Interviewer: The target is oxidized purine nucleoside triphosphate hydrolase from Pneumocystis.

Target sequence: MADTNNKSSHIQTKQYTLVFPYNAKNTHVLLGLKKRGFGVGKWNGFGGKVKENESINACAARELKEECGIEDAVLKKKAILFLTWEESTSIIEIHVYKATQFHSEPIESEEMKPQWFSVDPFAQNHIPYDKMWEEARIWYQEFQKGQKFILYVLFKGNIDTPKDGSSIINFRLIHVEDIYNYTYADYIS

Starting minibinder: MAELREYTVEFTPRDPSQSRKVIVIAYPRTMPEVTEEEVKEVALGILFDPADRERVLKEYDVTVRQ

The predicted pose of the binder on its target:
């Protein structure tokens, strides 16, 4: 398993952002349907890999604009997710943001079809959990409540293995009052 | 690192052929205390769709321990 010391030549952390835009009343969230390529047919927030020499916050803003055209949003980080697999040496680190207070209209692209979904679990246009990436279910409801948290998950298999609730080996969700850059090592030791 | 209050929520299926599920949820001691019922609701939301809540409570015994 990963060493708790600050060394990483054997363990590669890949940093990503994921942004969920909300309407002013917090009654609806914007998700994007992947129209082609990897993940086609899945709904998610907007995001991608943090580039070299790019801050995590800058990545969140860039990916949101690129994928659905939203510019001018207020971005607030609410969670950091550490996803690990028993058979992989990589750690996937996802910084999850809420986006609000924007006037830009979402734009459909060749890659993404944005659509508003109700956060009300009994609405007909409720968030389509069964058509999202399986791991979104394990944290999204805490995120929607406005909670700030750090999540650690160990899945069986490797990064390419299908993930659902039964694939979880270890799960630890830690609520925090302030969100700042935590590392995987901060919580192993 | 802040000292933590940790809660272990166990979902024990009434059907013994199904697997038990265990979720750990932690709060720093500096945050207000939460009730066991609040923690149970968090764990339910993690594992199951909100629309399935009534079915899940019929199918599992749900316990919380510190």
């Amino acid at each position: 398993m990963a060493d708790t010391n600050n060394k990483s030549s054997h363990i590669q952390t890949k940093q990503y952002t994921l942004v969920f835009p909300y309407n002013a009343k917090n009654t609806h969230v914007l998700l994007g349907l992947k129209k082609r390529g990897f993940g086609v047919g899945k709904w998610n927030g907007f995001g991608g890999k943090v580039k070299e020499n790019e801050s995590i916050n800058a990545c969140a803003a860039r990916e949101l604009k690129e994928e659905c055209g939203i510019e001018d949003a207020v971005l607030k980080k609410k969670a950091i997710l550490f996803l690990t697999w028993e058979e992989s040496t990589s750690i996937i680190e996802i910084h999850v943001y809420k986006a609000t207070q924007f006037h830009s209209e979402p734009i459909e692209s060749e890659e993404m079809k944005p659509q508003w979904f109700s956060v009300d679990p009994f609405a007909q246009n409720h968030i389509p959990y069964d058509k999202m990436w399986e791991e979104a279910r394990i944290w999204y409801q805490e995120f929607q409540k406005g909670q700030k948290f750090i999540l650690y998950v160990l899945f069986k298999g490797n990064i390419d293995t299908p993930k659902d609730g039964s694939s979880i080996i270890n799960f630890r969700l830690i609520h925090v009052e302030d969100i700042y850059n935590y590392t995987y090592a901060d919580y192993i030791s | 690192m802040a000292e933590l209050r940790e809660y272990t929520v166990e979902f024990t299926p009434r059907d013994p052929s199904q697997s038990r599920k265990v979720i750990v949820i932690a709060y720093p001691r500096t945050m207000p205390e939460v009730t066991e019922e609040e923690v149970k609701e968090v764990a339910l939301g993690i594992l199951f769709d909100p629309a399935d809540r009534e079915r899940v409570l019929k199918e599992y015994d749900v316990t919380v321990r510190q």

Designer: Every structure and binding effect here is computed, not measured.

Interviewer: I can only afford mutants predicted to improve binding. Does M1K with K21R and I46V qualify?

Designer: It does; predicted binding goes up, making this the current lead. On the binder's second strand, K21 only grazes the target, whereas R21 hydrogen-bonds to the backbone of target G165. Helix residue 46 stays against target I138 and F171, and residue 1 loses its contact with target Y187. The new hydrogen bond may help, but the swaps come together.

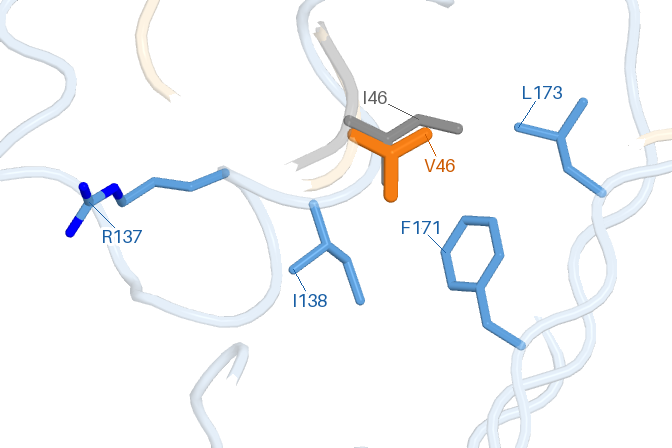
I46V beside target R137, I138, F171 and L173, with the old side chain gray, the new one orange and target residues blue. Only one of the repeated predictions is pictured each time, with dashes for its possible hydrogen bonds; a bond that most other predictions lack is treated as absent in the text.

Interviewer: Is predicted binding worse or better with V24T, A26P and D49H?

Designer: Far worse, with no reliable pose. In the current lead, V24 and A26 pair backbone to backbone with the target strand from F171 to H175, and loop residue D49 forms a salt bridge with target R137. Proline lacks the amide hydrogen that pairing needs, so I suspect it, though losing D49's charge could also matter.

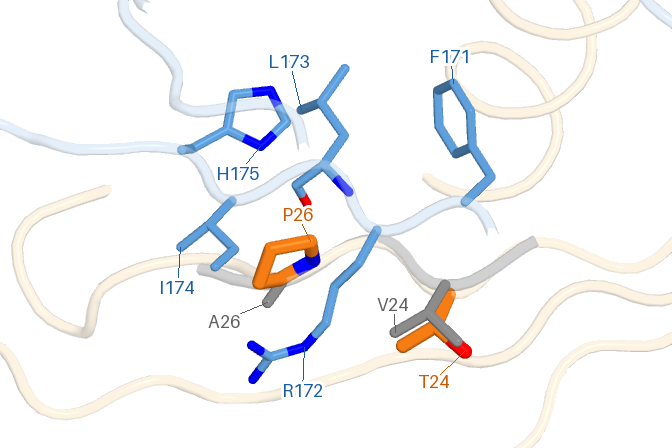
A26P and V24T laid onto the earlier pose, beside target F171 through H175.

Interviewer: Does A26P with Y27R reduce predicted affinity?

Designer: Yes, sharply, and again the model cannot place the binder with confidence. Y27 normally rests against target H175. Both mutants share proline 26, which supports the idea of broken strand pairing without clearing Y27R.

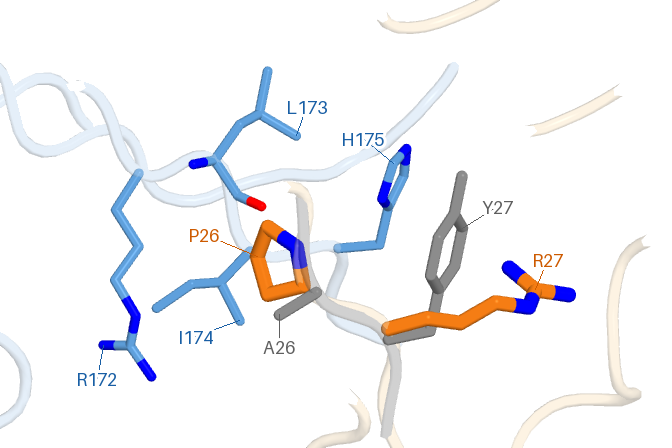
A26P and Y27R laid onto the earlier pose, beside target R172 through H175.

Interviewer: Does E6D qualify as a predicted improvement?

Designer: It does, and becomes the current lead. Residue 6, on the binder's first strand, forms a salt bridge with target R172 before and after. Shorter aspartate may hold that charge with less flexibility, but the contacts alone don't explain the gain.

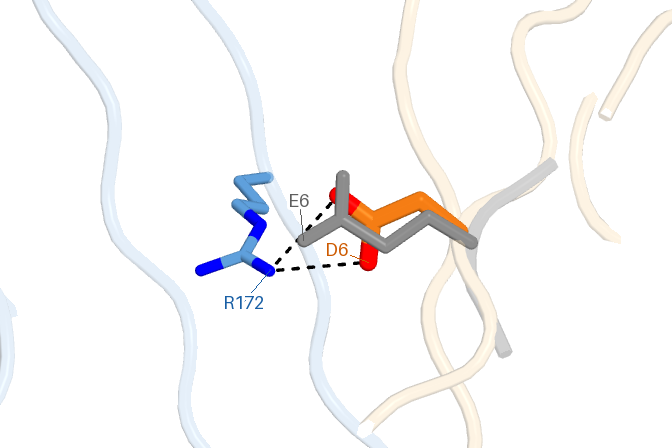
E6D beside target R172.

Interviewer: Worse or better with L4F?

Designer: Neither; predicted binding is about the same, so we keep leucine. L4, also on the first strand, lies against target I174. The larger ring additionally reaches target Y182 and Y187, apparently for little benefit.

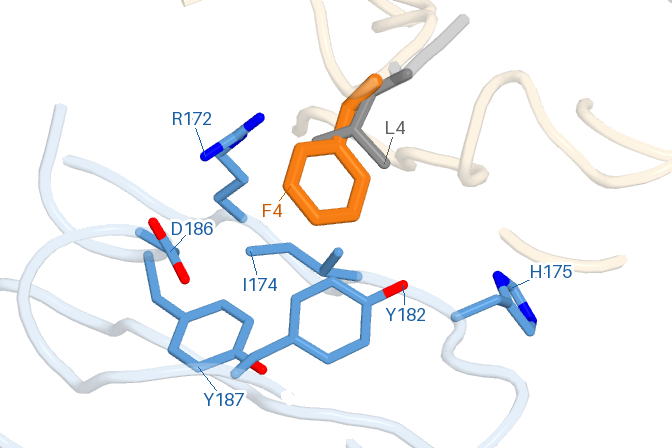
L4F among target R172, I174, H175, Y182, D186 and Y187.

Interviewer: Does A26E reduce affinity?

Designer: Yes, by a lot in the prediction. E26 keeps alanine's backbone bonds and its contact with target I174, and adds a salt bridge to target R172. But binder D6 loses its bridge to that arginine, and binder V46 comes off target I138. I infer that the longer side chain competes with D6 and unsettles the fit.

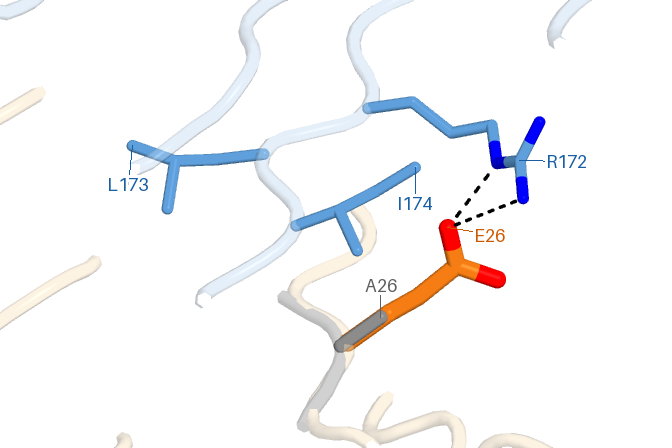
A26E beside target R172, L173 and I174.

Interviewer: Would F48S with P50K earn a place in my budget?

Designer: No; predicted binding falls steeply. In the current lead, the backbone of loop residue F48 hydrogen-bonds to target Q141, and P50, in the second helix, nestles against target P121, Y129 and Q141. S48 only brushes target R137, and K50 finds no lasting partner. Binder G45 also loses its bond to Q141, and D49 its bridge to R137, so the whole segment seems to loosen.

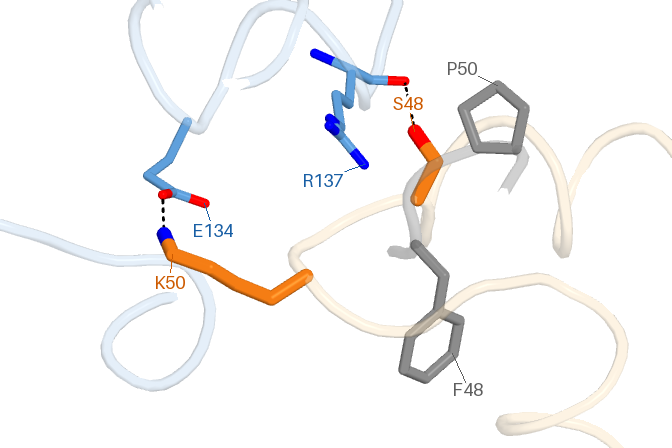
P50K and F48S near target E134 and R137, with the old binder laid onto the new pose.

Interviewer: Is binding worse or better with V24F and P50D?

Designer: Much worse, the model says. F24 retains valine's strand pairing and contact with target R172. D50, however, leaves target P121 and Y129 and only skims Q141, which loses its bond to binder G45. A charged group probably suits that patch less than proline's nonpolar ring, though F24's bulk may contribute.

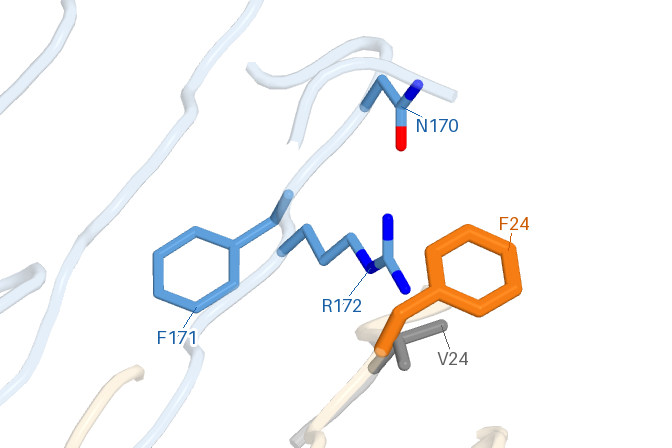
V24F beside target N170, F171 and R172.

Interviewer: Do R21Y and A26L reduce affinity?

Designer: Yes, the predicted loss is large. Y21 still touches target G165 but lacks arginine's hydrogen bond. L26 keeps the strand pairing and presses against target R172, which loses contact with binder D6 and V24. The echo of A26E suggests crowding at 26, although the swaps aren't separated.

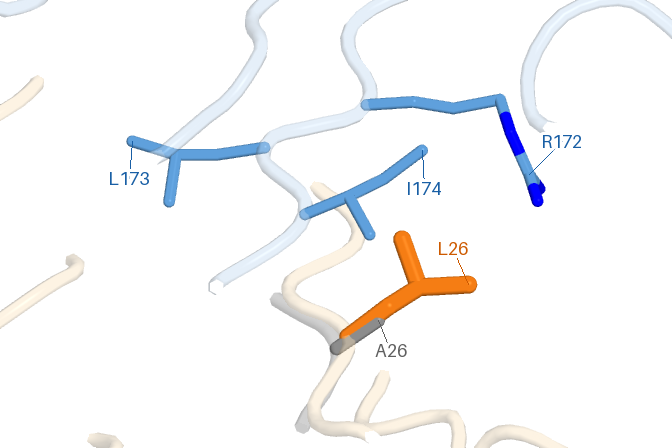
A26L beside target R172, L173 and I174.

Interviewer: Does D6A with F48L and P50V make the cut?

Designer: It doesn't; computed binding drops heavily. Alanine cannot keep D6's bridge to target R172. L48 loses the backbone bond to target Q141, V50 only grazes that residue, and binder G45 and D49 lose their polar contacts again. Even nonpolar replacements seem unable to hold this segment, but with two regions disturbed I can't apportion the loss.

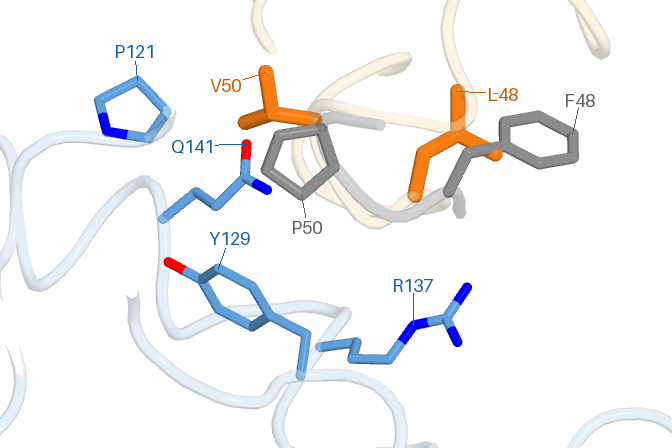
P50V and F48L near target P121, Y129, R137 and Q141.

Interviewer: Worse or better with L4E and P28H?

Designer: Predicted to be better, so both join the current lead. E4 keeps leucine's contact with target I174 and adds a salt bridge to R172 alongside binder D6. On the second strand, P28 hardly meets target H175, while H28 pairs with its backbone and rests on target V176. Replacing proline frees an amide hydrogen, plausibly extending the shared sheet. Either swap, or both, could supply the gain.

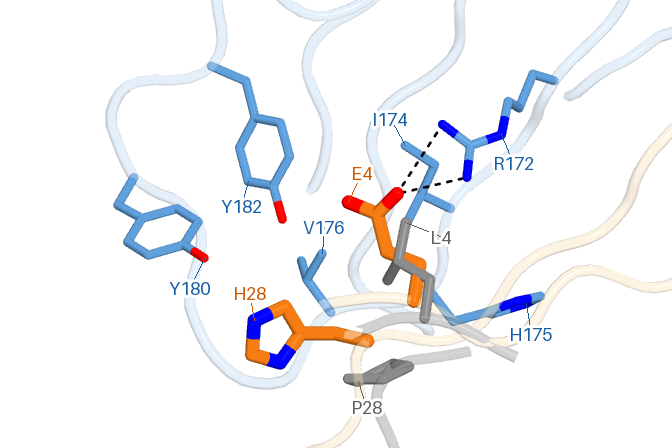
P28H and L4E with target R172, I174, H175, V176, Y180 and Y182.

Interviewer: Does E4D reduce affinity?

Designer: No, it leaves predicted affinity about as it is, and E4 stays. Aspartate keeps the bridge to target R172 but no longer reaches I174, suggesting that contact is dispensable when the bridge is present.

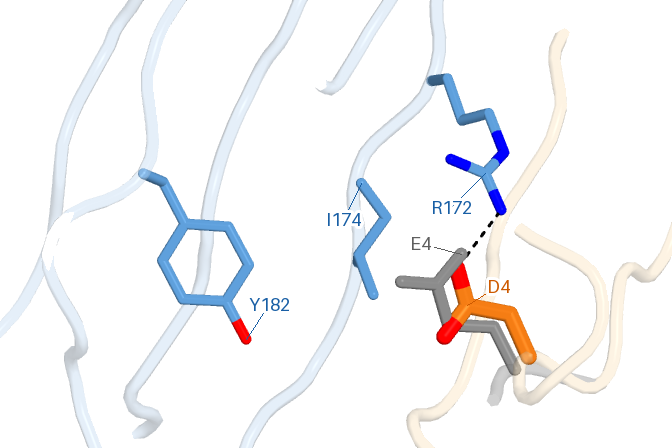
E4D beside target R172, I174 and Y182.

Interviewer: Is V46I worth my budget?

Designer: No; predicted binding is essentially flat, so valine stays. Both branched, hydrophobic side chains sit against target I138 and F171, though binder V42 loses touch with target H175. This hints that I46V contributed little to the first mutant's gain.

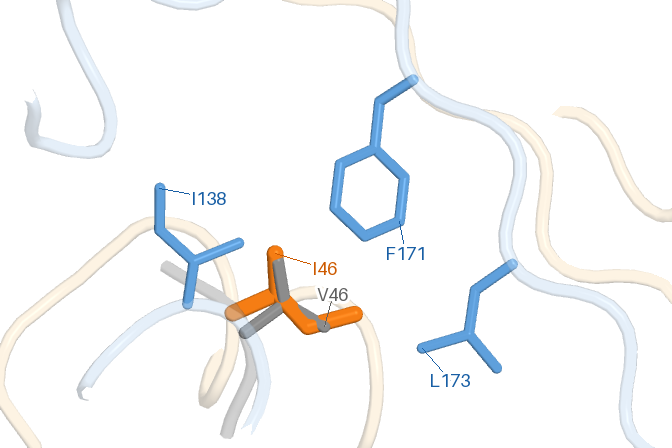
V46I beside target I138, F171 and L173.

Interviewer: Is binding worse or better with D6E and M31Q?

Designer: Far worse in the prediction. E6 still bridges to target R172, but this reverses an earlier favorable swap. Loop residue M31 lies across target H175, V176 and E177, which the more polar glutamine only skims. Binder A26 also loses a backbone bond to H175, and H28 slips off V176. Methionine may secure this end of the strand, though both swaps could cost something.

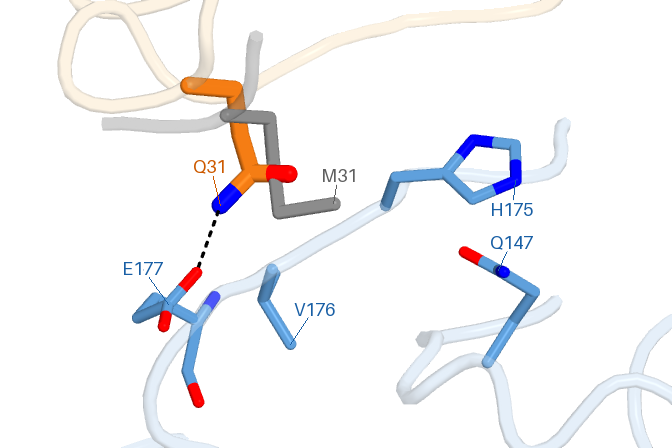
M31Q near target Q147, H175, V176 and E177.

Interviewer: Do E4D, A26F and D49F together reduce affinity?

Designer: Yes, predicted affinity falls drastically, and no dependable pose emerges. E4D alone changes little, so suspicion falls on the others. F26 puts a large ring where alanine fits against target I174, and F49 cannot form aspartate's bridge to target R137.

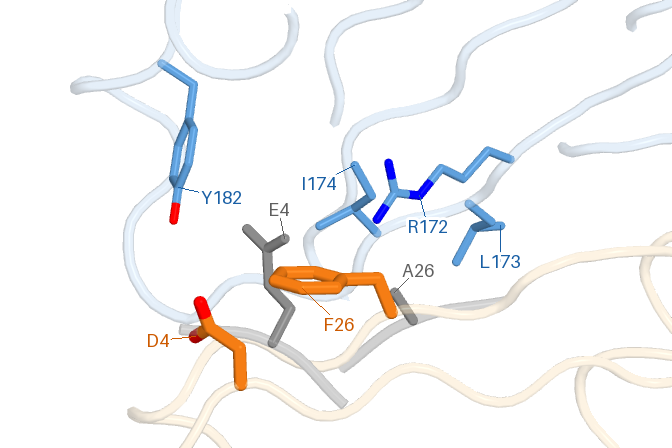
A26F and E4D laid onto the earlier pose, beside target R172, L173, I174 and Y182.

Interviewer: Which design comes out best overall?

Designer: The one carrying M1K, L4E, E6D, K21R, P28H and I46V. It is predicted to bind far better than the start, with a confidently modelled interface.

Final sequence: KAEERDYTVEFTPRDPSQSRRVIVIAYHRTMPEVTEEEVKEVALGVLFDPADRERVLKEYDVTVRQ

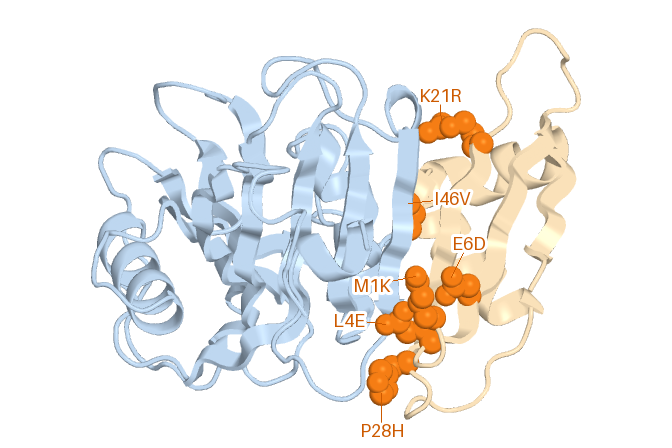
The final complex, with the target pale blue, the binder pale orange and side chains that differ from the start as orange spheres.

Interviewer: What does this target want from a binder?

Designer: The predictions favor a strand that pairs with target F171 through H175, using the backbone of binder residues 24, 26 and 28. They favor small alanine at 26, since every mutant with proline or a larger residue there fares much worse. Target R172 suits an acid at binder position 6, preferably aspartate. Position 4 is more tolerant, with either acid able to reach the same arginine. Arginine at 21 and histidine at 28 belong to improved mutants, though neither is tested alone.

Around that strand, the predictions favor methionine at 31 over target H175 through E177, and valine or isoleucine at 46 against target I138 and F171. They also favor leaving binder G45, F48, D49 and P50 intact, facing target Y129, R137 and Q141. The changes to avoid appear to be those that interrupt the strand pairing, pull R172 away from D6 or loosen that segment.